Student: The target is a zeta toxin family protein from Bacillales, possibly just one domain: MNFIPTAVQYQKQSEYVQERKVLHSLIIDRNTINRVSKTPASAVLTAGGSGSGKSFFVNEFFLNSTEENYVLIDSDNIKEELPEYVEAVKNKNLDAADIVHKESGHIADSLLQFCISNSYSFIYDGTMSNYEKYDTLITNLKKSQFNISALYVDIDVDVALGRALTRAQVTGRAVPEHVIKETNLMSAKTFHKLFSRFDEAILFNNSKTIGSKDSMSPFAIKEHRKIKPVNFEEYQLFLQKVNS

The starting nanobody, numbered sequentially along its chain, is: QVQLVESGGGVVQTGDSLMLSCTVSGHNFSKYDLGWFRQTPRKQREFVAAIASVLGYRIYGNSVKGRFTVSRDNAKNMVYLRMNSLKPEDTAVYFCAVNVDGAGNLMKPESYNYWGQGTQVTVSS

Where do they meet?

Tutor: Mainly at CDR2. Binder L55 sits against target V44, F61, S149 and I202, with a backbone hydrogen bond to E200. Binder V54 and Y57 cover neighbouring strand residues, R58 pairs with target E68, and CDR3 reaches target K213, S217 and K228. All structures and outcomes here are computed, and none is measured.

Student: What do A52S in CDR2 and M107F in CDR3 do?

Tutor: The modelled interaction gets much weaker. S52 only grazes target I221, position 107 trades target K213 for S217, and binder Y57 gains target F61 but loses its hydrogen bond to the M216 backbone. Neither substitution can be blamed alone, and the start remains the current lead.

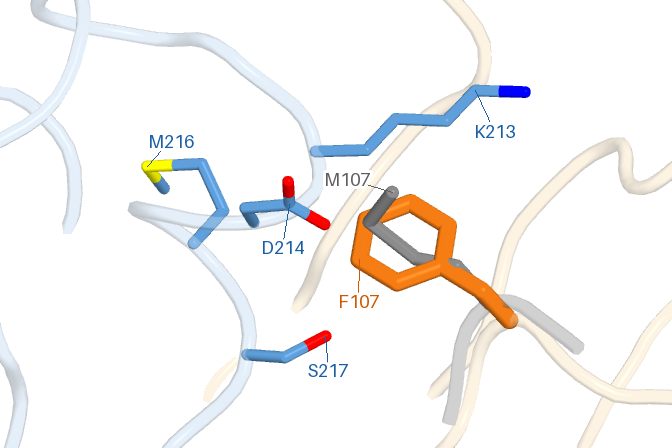
M107F near target K213, D214, M216 and S217, with the old side chain gray, the new orange and the target blue. Each close-up shows one of several predicted models, with close polar atoms joined by dashes; only those that persist from model to model count as bonds in the text.

Student: And I59Y in CDR2?

Tutor: Predicted affinity increases, making this the current lead. Isoleucine only brushed target M216 and S217, whereas tyrosine rests against P218, plausibly because aromatic rings pack well on proline. Binder M107 gains target M216, and Y57 again swaps its hydrogen bond for contact with F61.

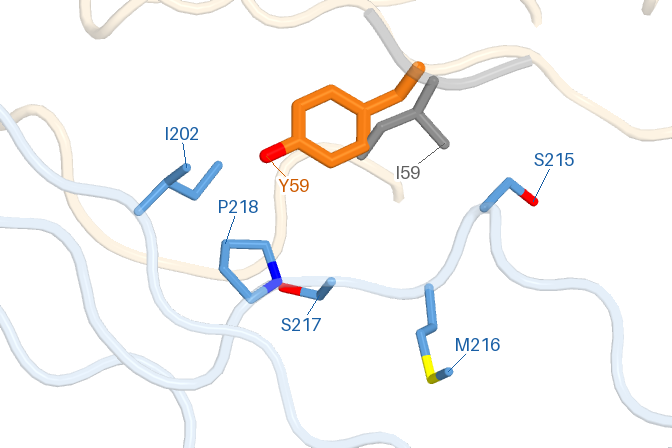
I59Y near target M216, S217 and P218.

Student: What about D101R with M107Q in CDR3?

Tutor: That mutant is far inferior by the score. In the current lead, D101 makes a backbone hydrogen bond to target K228, and M107 lies along S215, M216 and S217. The mutant has no reliable pose, so its contacts cannot tell us why.

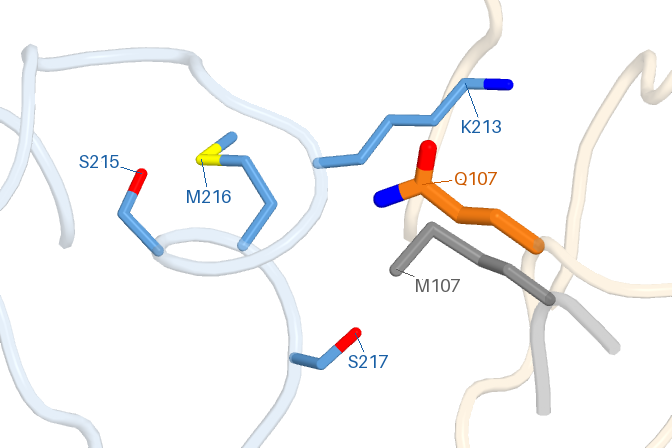
M107Q near target K213, S215, M216 and S217.

Student: V100P and G104S, in the same loop?

Tutor: They are predicted to diminish binding greatly, leaving the pose uncertain. V100 had no stable contact, and G104 only skimmed target S217 and V230. Adding proline and removing glycine both restrict a backbone, so loop shape may be responsible.

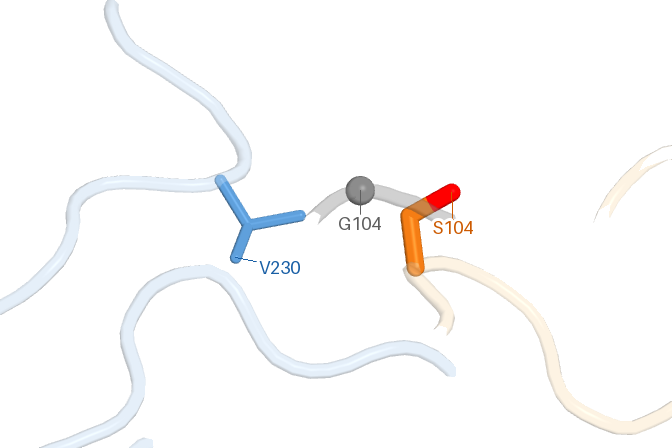
G104S near target V230.

Student: How does A103E, also in CDR3, fare?

Tutor: Predicted affinity decreases. Alanine lightly touched target K228, and although glutamate could pair with a lysine, it finds no steady partner. Binder V54 gains target I202, but the substitution is dropped.

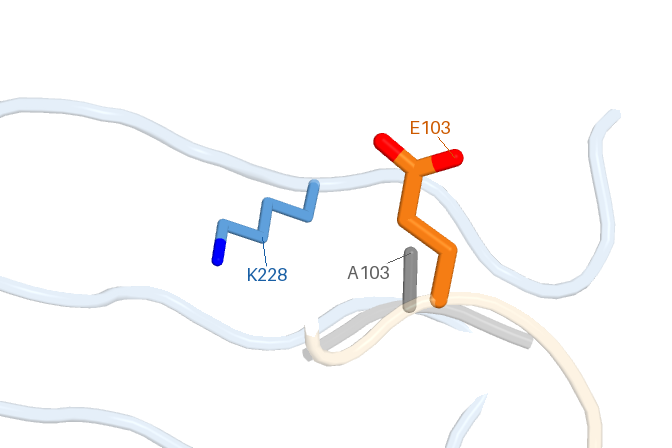
A103E near target K228.

Student: Suppose G56R in CDR2 comes with D101R.

Tutor: The modelled interaction gets stronger, and both join the current lead. Glycine had no lasting contact, while R56 lies against target E68 and forms a salt bridge with it. Binder R58 adds another with E67. R101 keeps the backbone bond to target K228, which needs no particular side chain. Charge matching is a likely explanation, though neither substitution is isolated.

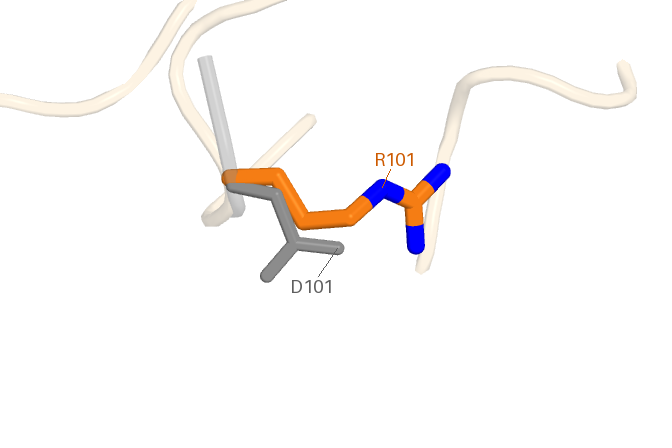
D101R, with no target residue close enough to draw.

Student: What happens with K108Y in CDR3?

Tutor: Predicted affinity decreases sharply. Tyrosine meets target K213 where lysine had no steady contact, but binder R56 loses its packing on E68 and M107 loses S217. The new contact may come at the cost of the wider fit.

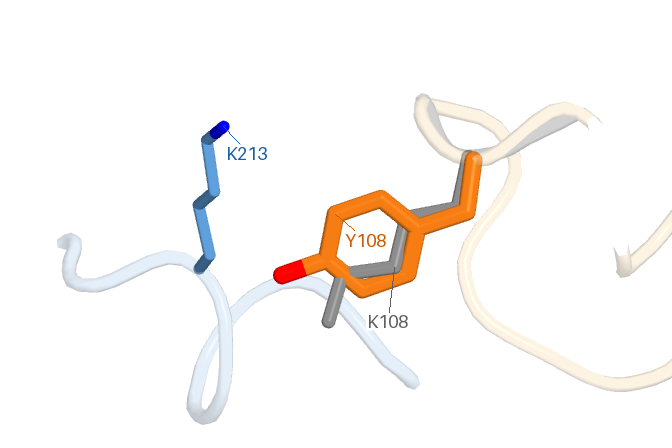
K108Y near target K213, with the old binder laid onto the new pose.

Student: And L55D with Y57G in CDR2?

Tutor: The pair is far inferior by the score, with no dependable pose. L55 and Y57 together covered target V44, F61, I202 and F204. Putting a charge on that greasy surface while removing a ring probably undoes the central packing.

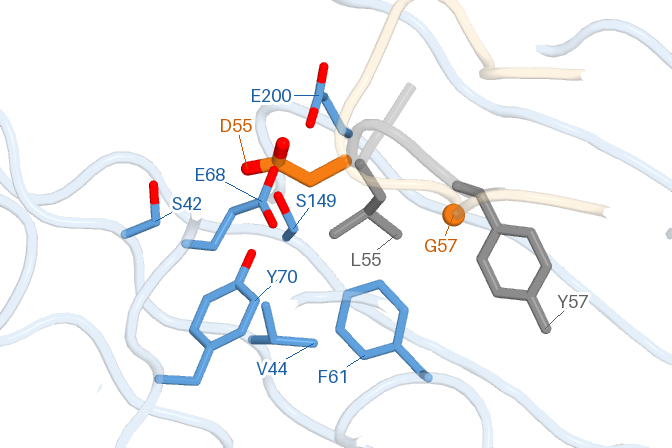
L55D and Y57G laid onto the earlier design's pose, near target V44, F61, S149 and E200.

Student: What about their neighbour, with R58Y?

Tutor: It is predicted to diminish binding greatly. Arginine bonded to the target N64 backbone and formed salt bridges with E67 and E68. Tyrosine instead hydrogen-bonds to T66 and E67, and through its backbone to F61. The loop's contacts rearrange, with binder L55 leaving V44 and F61 for F62. Neutral bonds apparently cannot make up for the lost charge pairs and packing.

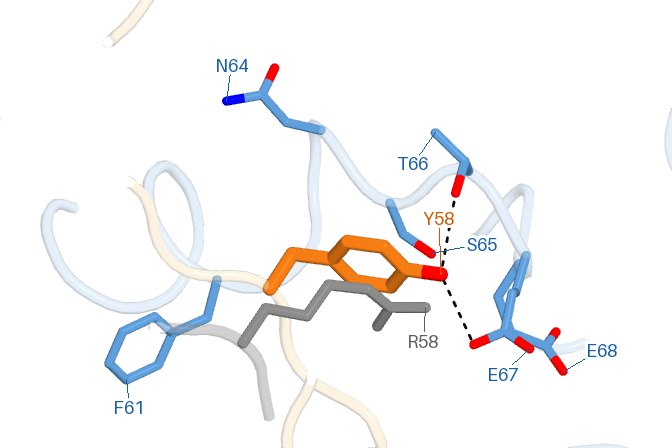
R58Y near target F61, N64, T66, E67 and E68.

Student: L55T together with G104E?

Tutor: The modelled interaction gets much weaker, and the placement is unreliable. Threonine is shorter and more polar than the leucine that lay against target V44, F61 and I202, while glutamate replaces a glycine that grazed V230. Either could be responsible.

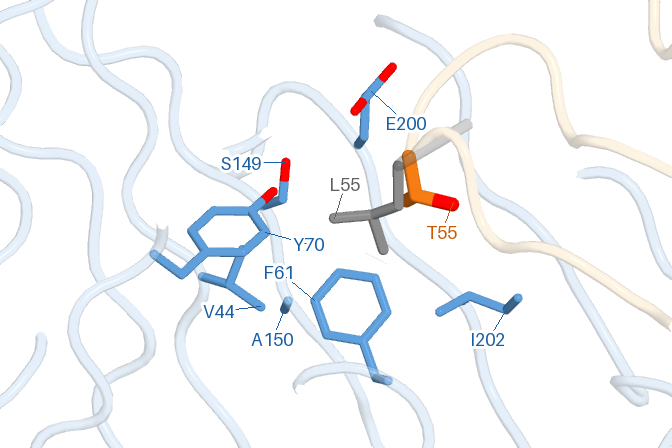
L55T laid onto the earlier design's pose, near target V44, F61 and I202.

Student: How about Y59E with G102L?

Tutor: Predicted affinity decreases steeply, and no trustworthy pose emerges. The ring that rested on target P218 is gone, and leucine adds bulk at a CDR3 glycine that brushed target I221 and K228. Their effects cannot be separated.

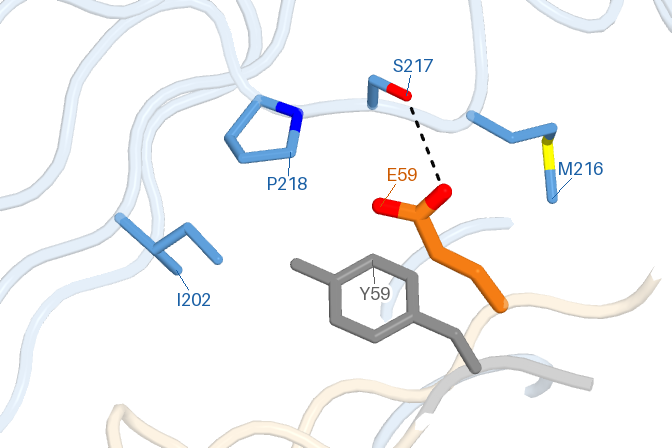
Y59E near target M216, S217 and P218.

Student: And Y59I with G102Y?

Tutor: This mutant is far inferior by the score. Y102 lies against target K228, but I59 gives up P218 and only grazes M216. Binder L55 loses V44, R56 loses its E68 packing, and R58 its E67 salt bridge. The reversal at 59 probably contributes, given the earlier I59Y result.

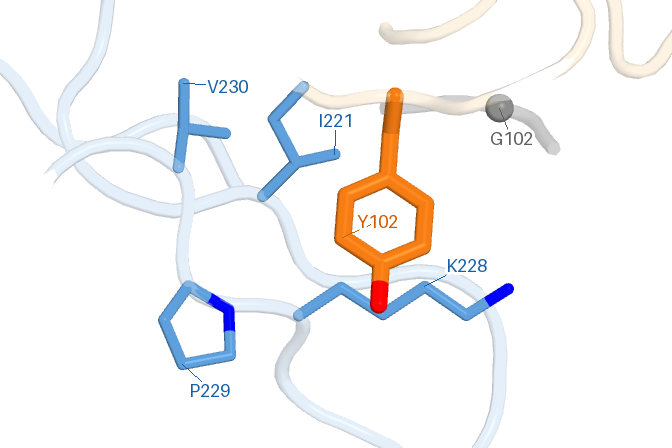
G102Y near target I221, K228, P229 and V230.

Student: What does D33S in CDR1 do with M107Q?

Tutor: Together they are predicted to boost binding, giving a new current lead. Position 33 has no steady contact before or after, and Q107 only skims target K213 and M216, whereas methionine lay against M216 and S217. The gains appear elsewhere: binder K31 meets target E223, A103 meets I221, and R101 bonds to the P229 backbone. The effect may be indirect. This lead holds both R101 and Q107, which fared badly together earlier, so context evidently matters.

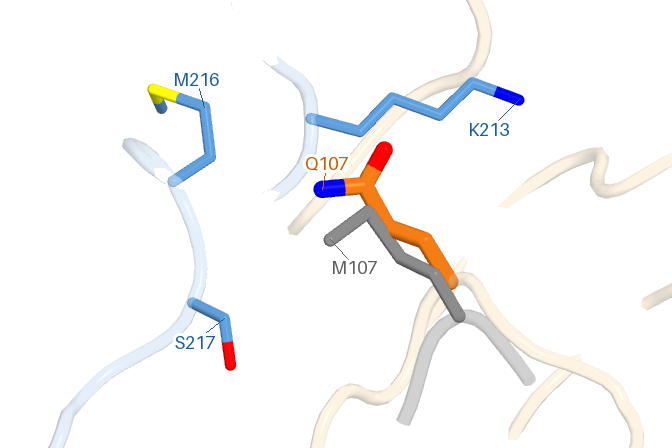
M107Q near target K213, M216 and S217.

Student: V54A with L55F?

Tutor: The modelled interaction gets far weaker, without a settled pose. Alanine offers less than the valine that lay against target E200 and I221, and phenylalanine may be too bulky for leucine's niche by V44, F61 and I202. Neither idea is tested alone.

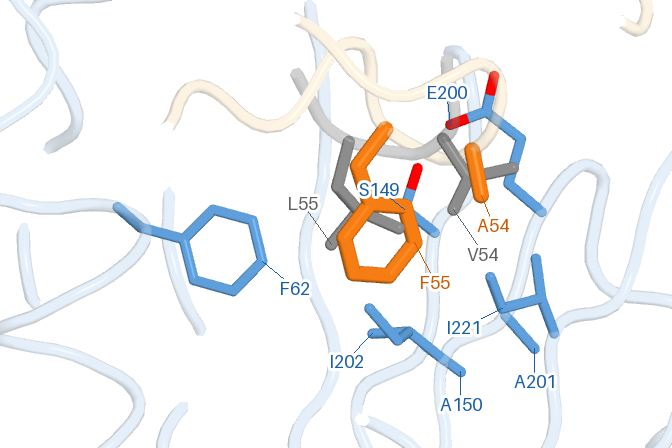
V54A and L55F near target S149, E200, I202 and I221.

Student: What about Y57F?

Tutor: Predicted affinity decreases greatly. The ring keeps target F61, I202 and F204 and adds M216. Binder S53 gains a hydrogen bond to target E223, while K31 loses E223 and R101 loses P229. The tyrosine hydroxyl had no evident bond in the current lead, so the contacts do not explain so large a drop.

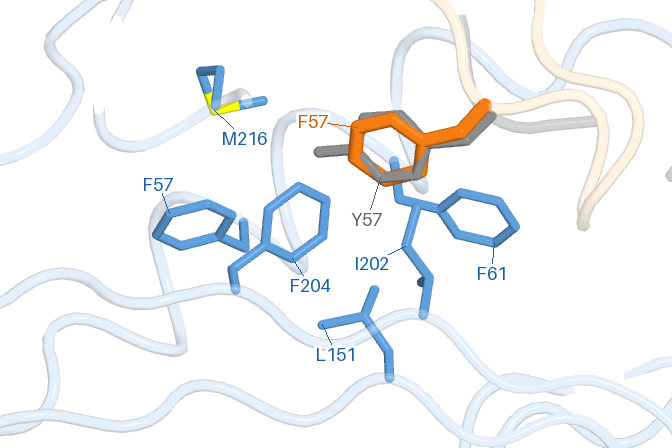
Binder Y57F near target F61, I202, F204 and M216.

Student: And L55E?

Tutor: It is predicted to diminish binding severely, and the pose is uncertain. Glutamate would put a charge into leucine's largely nonpolar niche, beside the like-charged target E200, which is probably costly on both counts.

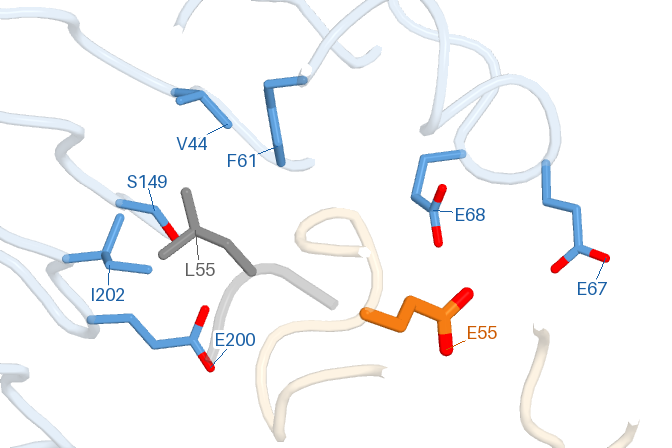
L55E laid onto the earlier design's pose, near target V44, F61, E200 and I202.

Student: How does Y57R fare?

Tutor: It is far inferior by the score, again with no convincing placement. A flexible, charged side chain seems a poor replacement for the ring against target F61, I202 and F204.

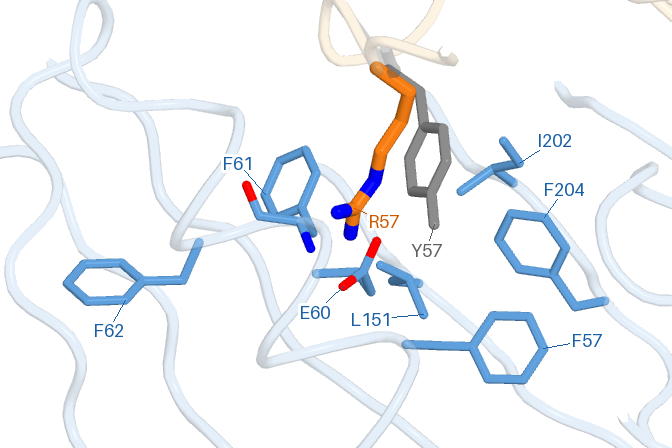
Y57R laid onto the earlier design's pose, near target F61, I202 and F204.

Student: Which design comes out best overall?

Tutor: The one carrying D33S, G56R, I59Y, D101R and M107Q. It is far superior to the start by the score, with a confidently modelled interface: QVQLVESGGGVVQTGDSLMLSCTVSGHNFSKYSLGWFRQTPRKQREFVAAIASVLRYRYYGNSVKGRFTVSRDNAKNMVYLRMNSLKPEDTAVYFCAVNVRGAGNLQKPESYNYWGQGTQVTVSS

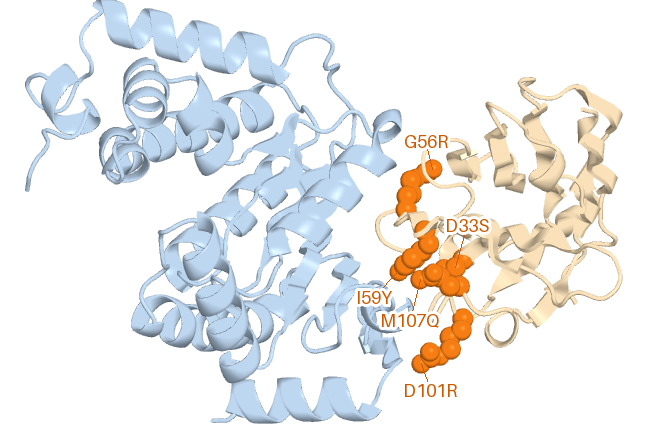
The whole final complex, target pale blue and binder pale orange, with side chains that differ from the start as orange spheres.

Student: So what does this target want from a binder?

Tutor: The predictions favor a nonpolar CDR2 core: V54 by target E200 and I221, leucine at 55 against V44, F61 and I202, and tyrosine at 57 over F61, I202 and F204. Beside it they favor positive charge facing target E67 and E68, supplied by R58 and, with less direct evidence, R56. Tyrosine is preferred to isoleucine at 59, though its P218 contact is not prominent in the final model. CDR3 supports the core, with R101 bonding to target K228 and P229, a small A103 against I221, and K108 pairing with D214.

The predictions argue against charge at 55 or 57, phenylalanine at 57, glutamate at 103, and tyrosine at 58 or 108. Replacing glycine 102 or 104 also looks risky, although each changed only alongside another substitution.